Target, the divalent-cation tolerance protein CutA from an unclassified Candidatus Hadarchaeia: MFSIVLTTVKDRREANRISRALVSEKLAACVSIIPNVSSVYRWQGRVEKSREMILVIKTATKKMERLTSRIRELHSYQVPEIISLKVQGGLPQYLKWLKESLD

Starting antibody Fv: VH: QVHLVQSGSELKKPGASVKVSCKASGYTFTNSKMKWVRQAPGQGLEWMGWIFPGTGFAAYAQGFTGRFVFSLDTSVDTAFLEISSLKTEDTGIYYCATGDPAQLNSRFADIYTMTVWGRGTLVTVSS VL: QSVLTQPPSASGTPGQSVNISCSGSSSFDDESYVYWYQQLPGTAPKLLIYRNDERPSGVPDRFSGSKSDTSASLAISGLRSEDEADYYCATDADDGLNLLFGGGTKLTVL

Predicted structure:
Amino acid sequence: MFSIVLTTVKDRREANRISRALVSEKLAACVSIIPNVSSVYRWQGRVEKSREMILVIKTATKKMERLTSRIRELHSYQVPEIISLKVQGGLPQYLKWLKESLD
Amino acid sequence: QVHLVQSGSELKKPGASVKVSCKASGYTFTNSKMKWVRQAPGQGLEWMGWIFPGTGFAAYAQGFTGRFVFSLDTSVDTAFLEISSLKTEDTGIYYCATGDPAQLNSRFADIYTMTVWGRGTLVTVSS
Amino acid sequence: QSVLTQPPSASGTPGQSVNISCSGSSSFDDESYVYWYQQLPGTAPKLLIYRNDERPSGVPDRFSGSKSDTSASLAISGLRSEDEADYYCATDADDGLNLLFGGGTKLTVL
């Protein structure tokens, strides 16, 4: 079973470093980087806005615990966003590649 | 309140070892990275690196990958800096520091955003 | 390793403004963040500015930060005698895991 994990990072250097580490260590099959994201959120009674990038991490669900720990180690934020979505299905050839990339 | 309490001054001879402690309170110790900064007498600030109490992972700045070891005792919420084979050039004040996002306008404070500092531990290395 | 350059000293008179510069060699770009720390004599450093221009709670708005391509500046308006301190800029080191401090600027209030 596969999961998509989302995390946000402060800049391109961090995005590239985390993405390379996760893929090379086979904790993720693929990391897609979405730049120029505006995050709007409530903080201490006020609405705040921050510029970020999103990492879209494709991995096996069984890797989630180790993946999360590794992101926490490498991430510069004190409390990083790390959330997951279950993959309900997909192109069989892509899912096969995804599994093989993690083994 | 977030507090960092450091151990007292140390006087050592070259070749000895020292272990500086930094006791944390007012937050969940395993959730925040602990940073170490050195300042030689009359000199500027020098970043040494950090340790993450959640996993024990440590990152050392260039120049600090040998004789310097960060460690933890999570049962008493304490971080340690150990310096082995002390040299006179190791004389200085050693600070621990961390972040408290409550003091910031953004939840996205990073590990470089050090809002809470220990008072520093003076280590003097002389023959 | 990249180097952050600050003037070794700066001075001003009470009530005036002063700027403290910080120049990077290769580590500054439009995505780099700059931080400023104040160190009063005999004390631990204190965060003044994070992420180029943001102030923590309790830092007055007479302290402001700005950043361009390869340069950053800390501006202090309404200068007071208690602002006499060392000021350090900082940014990401080349490894992206660590911080790099500038050499510091000693501010004297005359």

The site on CutA combines helical residues (R12, R13, R17, R72, E73), a strand surface (Y41, W43, E48, S50, E52) and loops that include K10, D11, Q44 and H75 to V79. In the starting design, CDR-H3 covers the strands and pairs its backbone with S76 and Q78. CDR-H1 and CDR-H2 meet R72 and E73, while the light chain faces the charged stretch from K10 to R17.

Binder residues are labelled VH or VL, and unlabelled residues belong to CutA. Numbering is sequential along each chain and follows no antibody scheme. All structures and binding outcomes here come from computation, with no experiment behind them.

VH R107->P, in CDR-H3, is predicted to bind worse than the starting design. The arginine lies against the aromatic rings of Y41 and W43, whereas the proline cannot be placed reliably, so its contacts are uncertain. The starting design remains the running best.

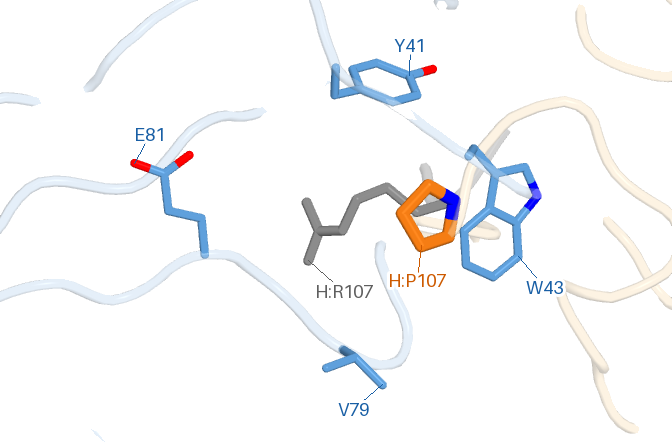
VH R107->P, with the old side chain in gray, the new one in orange, and target residues Y41, W43, V79 and E81 in blue. These views use one predicted model apiece and draw its polar contacts as dashes; the text goes by what most predictions agree on, which may be fewer bonds.

VL S32->D, in CDR-L1, leaves predicted binding about the same and is not kept. Serine and aspartate both only graze R13, and the added charge yields no salt bridge. Over in CDR-H3, VH N105 trades its hydrogen bond to R46 for packing against W43, while VH P101 loses contact with W43 and VH A102 loses its bond to Q44.

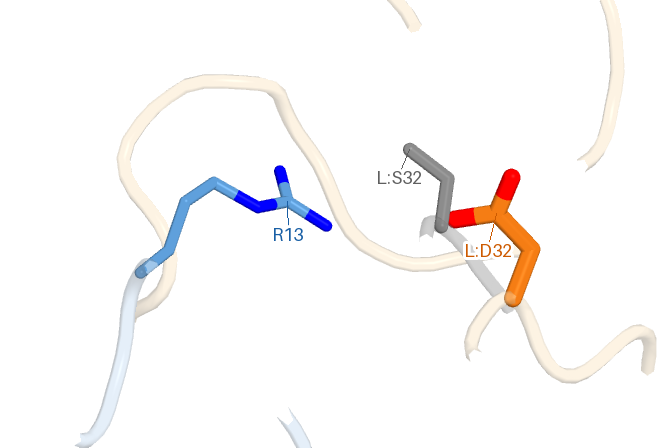
VL S32->D beside target R13.

VH P101->L, in CDR-H3, is predicted to improve binding and becomes the running best. Proline rests only on W43, but leucine reaches Q78 and V79 as well, suggesting that the longer nonpolar side chain better fills the space between strand and loop. Elsewhere, VH D110 gains a salt bridge with K10, and VH I111 stops packing against S76.

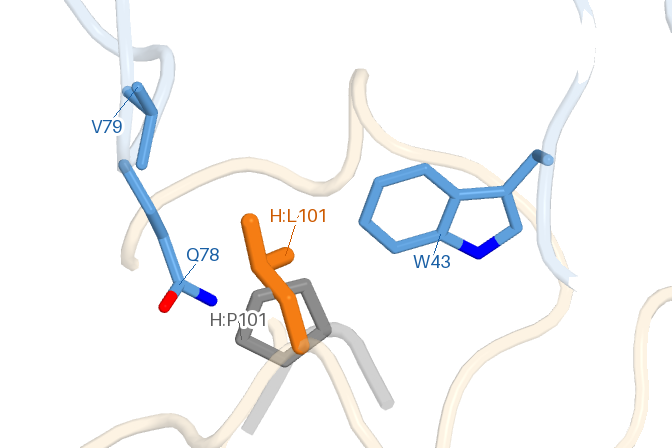
VH P101->L with target W43, Q78 and V79.

VH G99->T, near the base of CDR-H3, outperforms the running best in silico and is carried forward. In the running best, the glycine hardly meets Q78. Threonine both leans on it and makes a backbone hydrogen bond to it, and VH S32 gains a hydrogen bond to the same residue. This closer hold on Q78 probably outweighs the losses at VH D110, which gives up its K10 salt bridge and its own backbone bond to Q78.

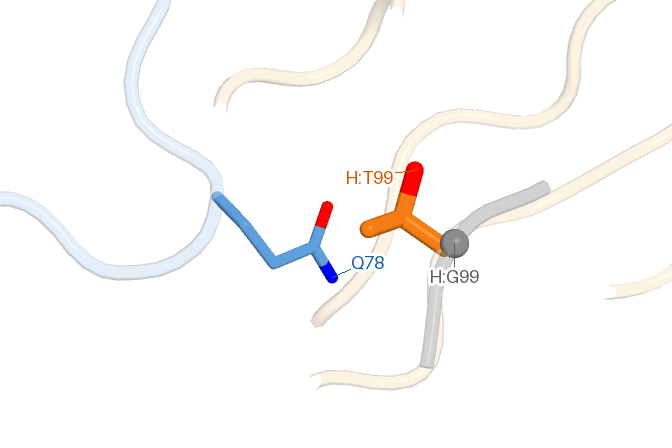
VH G99->T next to target Q78.

VH A102->V, in CDR-H3, is computed to be neutral, so the alanine stays. Either residue bonds to Q44 through its backbone, and the extra bulk of valine finds nothing new to touch.

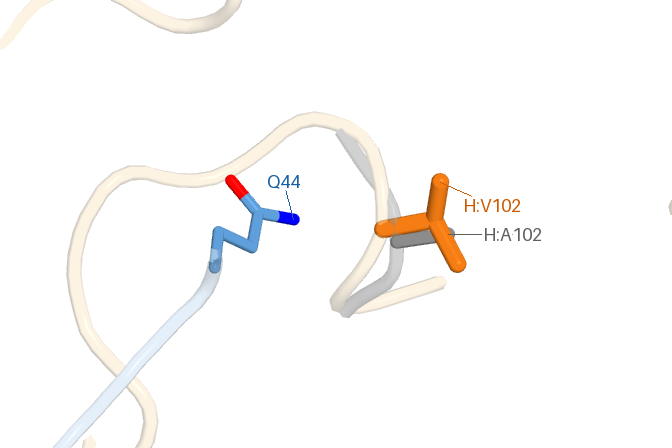
VH A102->V next to target Q44.

VH L101->Y is predicted to impair binding, and leucine is retained. Tyrosine still covers W43, Q78 and V79, and adds hydrogen bonds to Q44 and the Q78 backbone. VH L104, VH D110 and VH I111 also gain contacts. However, VH T99 and VH A109 lose their backbone bonds to Q78, so the larger ring may be fitting in at the expense of the loop's main-chain pairing.

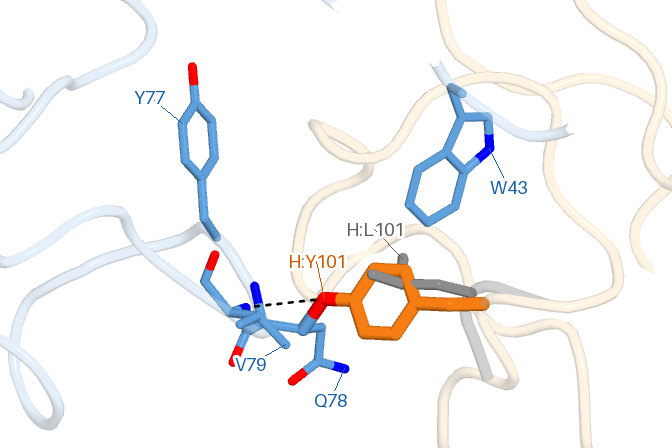
VH L101->Y among target W43, Y77, Q78 and V79.

With VL G96->Y, in CDR-L3, predicted binding is essentially unchanged. The backbone hydrogen bond from glycine to R17 gives way to tyrosine packing against R17 and L74. The exchange appears to be even, and the mutation is not adopted.

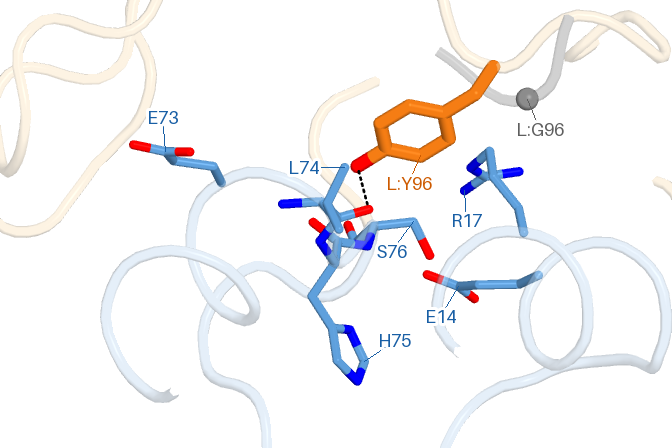
VL G96->Y with target E14, R17 and E73 to S76.

VH R107->P, now made alongside VH T99 and VH L101, underperforms the running best in silico and is dropped. Here proline sits against Y41 and W43, as arginine does. VL L97 also picks up contact with R17, and VL E31 is no longer close to the like charge of D11. These contacts do not explain the decline, though proline's restricted backbone may suit this part of the loop poorly.

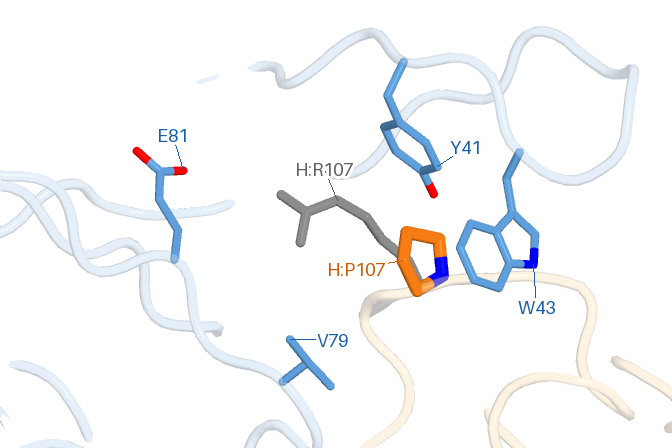
VH R107->P near target Y41, W43, V79 and E81.

VL D94->S, in CDR-L3, makes no appreciable difference to predicted binding and is set aside. Aspartate has no consistent contact with the target and serine only brushes R13, as fits a position at the rim of the interface.

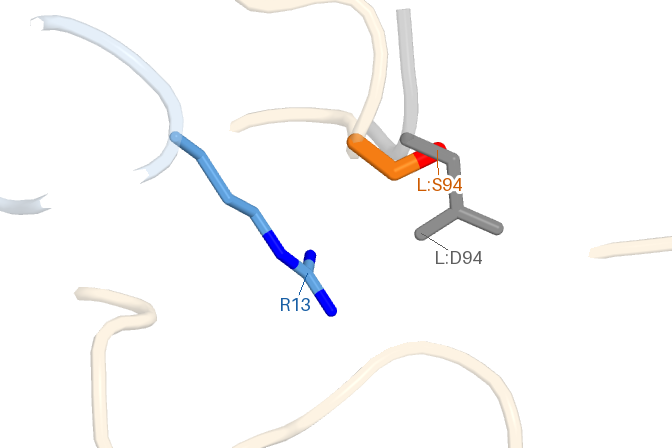
VL D94->S near target R13.

VH D110->G, in CDR-H3, is computed to be unfavorable, so the aspartate stays. Aspartate rests against S76, while glycine makes only glancing contact with S76 and Y77. VH L101 also loses its packing with V79, although VL L97 gains contact with R17. Removing the side chain probably costs contact surface, and may loosen the segment whose backbone pairs with the target.

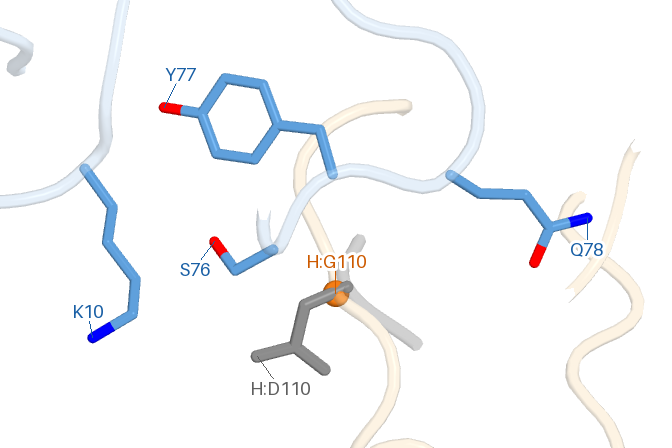
VH D110->G with target K10, S76, Y77 and Q78.

VH I111->Y, in CDR-H3, is predicted to bind about as well as the running best and is not kept. Tyrosine preserves the main-chain bond with S76, packs against that residue and hydrogen-bonds to R17. The VH D110 salt bridge with K10 and the VL L97 contact with R17 also appear. These gains seem to be offset nearby, where VH T99 no longer packs against Q78, VH L101 leaves V79, and VH A109 loses its main-chain bond with Q78.

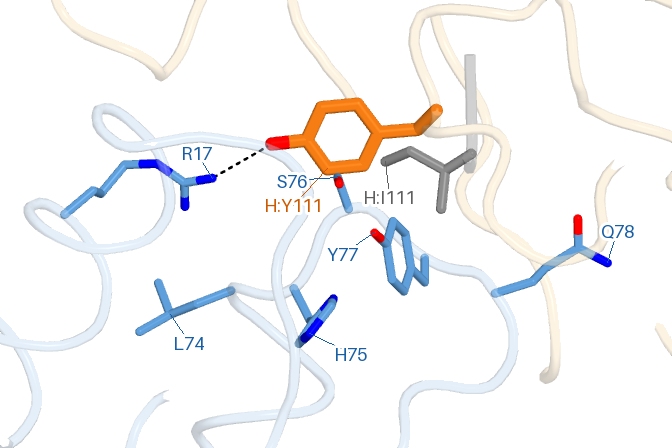
VH I111->Y with target R17 and L74 to Q78.

VH R107->I performs on a par with the running best in silico, and arginine is retained. Isoleucine lies against the same Y41 and W43 rings. Taken with the proline variants, this suggests that the position needs nonpolar contact and an ordinary backbone more than it needs a positive charge.

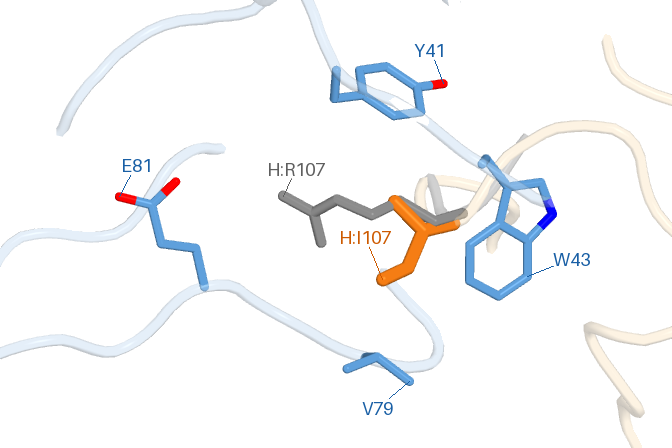
VH R107->I near target Y41, W43, V79 and E81.

A variant combining VH L101->Y with VL E31->M, in CDR-L1, is predicted to bind far worse and is discarded. Tyrosine keeps W43 and Q78 and bonds to the Q78 backbone, but misses V79. Methionine still touches D11 and removes the charge repulsion there, yet it cannot replace glutamate's hydrogen bond to the R12 backbone. VH T99 loses its backbone bond to Q78 and VH R107 comes off Y41, despite new contacts at VH D110, VH I111 and VL A93. Tyrosine alone does less harm, so methionine appears to add to the penalty, at least in this combination.

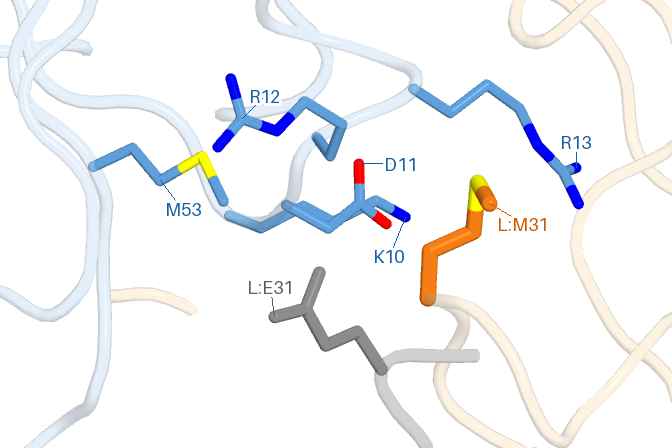
VL E31->M with target K10 to R13 and M53.

VH K33->H, in CDR-H1, is computed to be strongly unfavorable, and lysine stays. Lysine lies along E73 and donates hydrogen bonds to the backbone of R72, E73 and H75, where a helix ends. Histidine keeps only the bond to E73, probably because its short, rigid side chain cannot reach the cluster of carbonyls as a flexible amine can. Meanwhile, VH N31 switches to bonding R72 through its backbone, and VL L97 gains contact with R17.

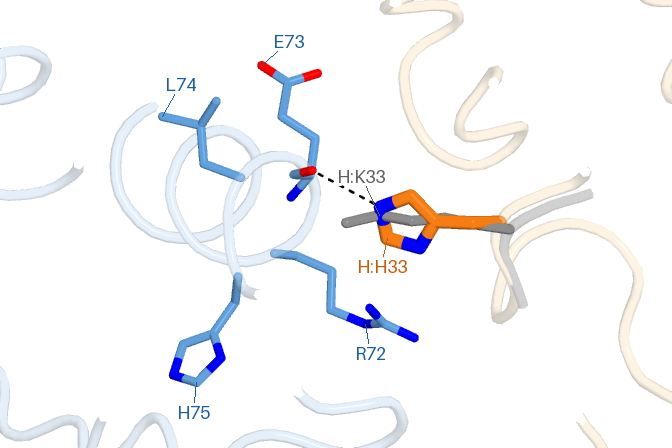
VH K33->H beside target R72, E73, L74 and H75.

Together, VH N105->Y and VH D110->M leave computed binding about level, and neither is carried forward. Asparagine only skims Y41, W43 and E48, whereas tyrosine settles against R46. Methionine keeps aspartate's contact with S76 and extends to K10. Given the glycine result, having a side chain at VH 110 may matter more than its charge, although the paired mutations could mask each other.

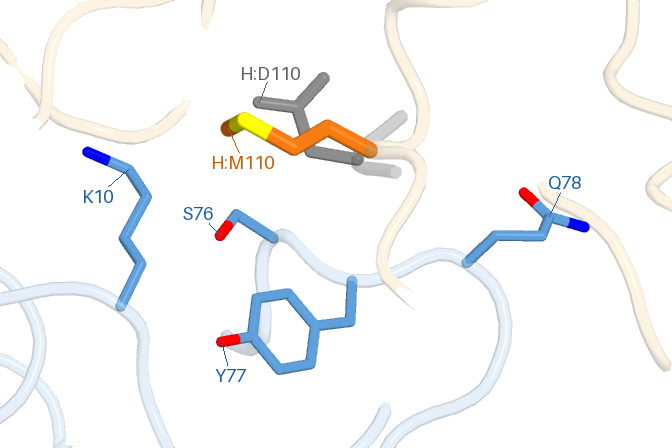
VH D110->M with target K10, S76, Y77 and Q78.

The CDR-H3 pair VH S106->H and VH F108->H is predicted to bind better and becomes the running best. At VH 106, serine's hydrogen bond to Y41 is replaced by a histidine that bonds to and packs against E48. At VH 108, phenylalanine touches S39, Y41, S50, E52 and Y77, while histidine stays against Y41, E52 and Y77 and hydrogen-bonds to Y41 and S50. Between them, VH R107 gains a backbone bond to E48 and contact with V79. In the light chain, VL Y33 loses K10. Rings that can hydrogen-bond plausibly suit this mix of aromatic, hydroxyl and acidic groups, but neither mutation can be credited alone.

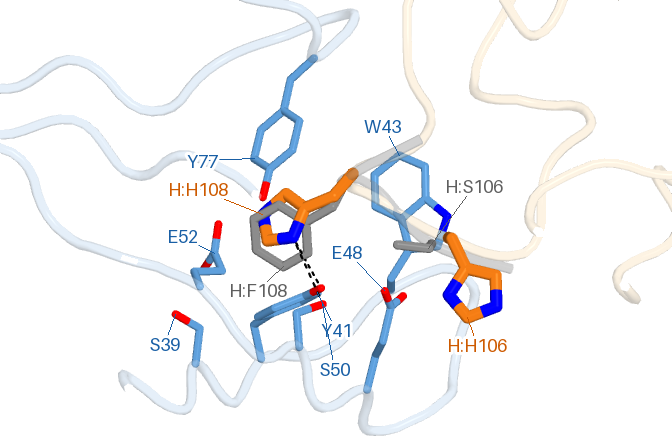
VH S106->H and VH F108->H with target S39, Y41, W43, E48, S50, E52 and Y77.

VH A102->R with VH Y112->F, both in CDR-H3, has little effect on predicted binding, and the running best stands. Arginine makes the same backbone bond to Q44 as alanine, and neither aromatic residue at VH 112 engages the target consistently.

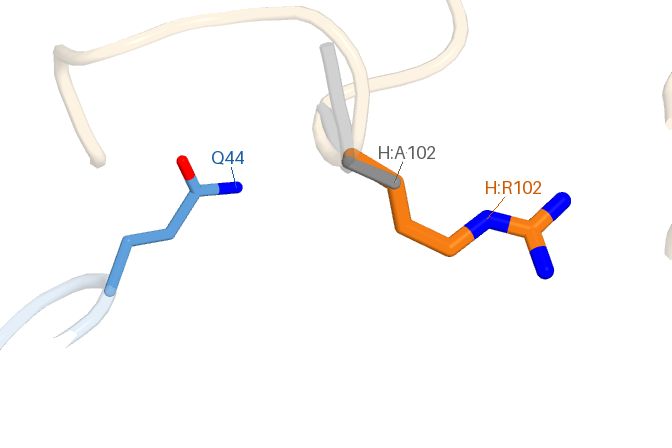
VH A102->R next to target Q44.

The best design overall: VH: QVHLVQSGSELKKPGASVKVSCKASGYTFTNSKMKWVRQAPGQGLEWMGWIFPGTGFAAYAQGFTGRFVFSLDTSVDTAFLEISSLKTEDTGIYYCATTDLAQLNHRHADIYTMTVWGRGTLVTVSS VL: QSVLTQPPSASGTPGQSVNISCSGSSSFDDESYVYWYQQLPGTAPKLLIYRNDERPSGVPDRFSGSKSDTSASLAISGLRSEDEADYYCATDADDGLNLLFGGGTKLTVL

It carries VH G99->T, VH P101->L, VH S106->H and VH F108->H, with the light chain unchanged. It is predicted to bind far better than the starting design, and its interface is modelled with confidence.

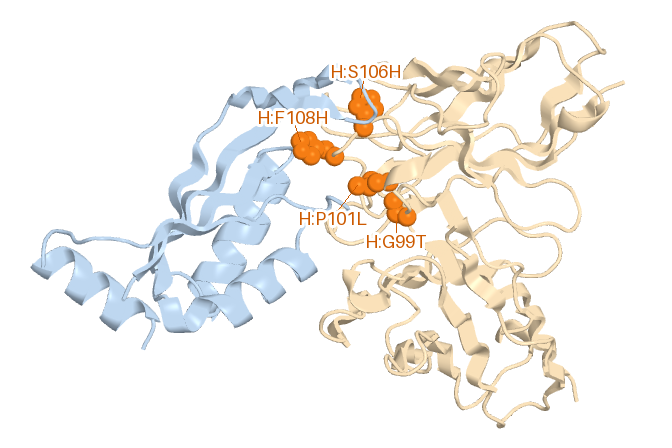
The final complex, with CutA in pale blue, the Fv in pale orange and the side chains that differ from the start as orange spheres.

Against this target, the predictions favor a CDR-H3 that pairs its backbone with S76 and Q78, through VH I111 and VH A109, and supports that pairing with moderately sized side chains: threonine at VH 99 against Q78, and leucine at VH 101 across W43, Q78 and V79. On the strands, they favor polar rings, with histidines together at VH 106 and VH 108, and a residue such as arginine or isoleucine at VH 107 to cover Y41 and W43. At the helix end, they favor lysine at VH 33, bonded to the backbone of R72, E73 and H75. The light chain contributes at the charged edge, where VL D92 forms salt bridges with K10 and R13.

The predictions disfavor histidine at VH 33, proline at VH 107, glycine at VH 110 and tyrosine at VH 101, especially alongside methionine at VL 31. They show little to gain from the side chains tried at peripheral or backbone-only positions, such as VH 102, VL 32, VL 94 and VL 96. Added contacts bring no predicted benefit in the variants that lose the backbone bond from VH T99 or VH A109 to Q78.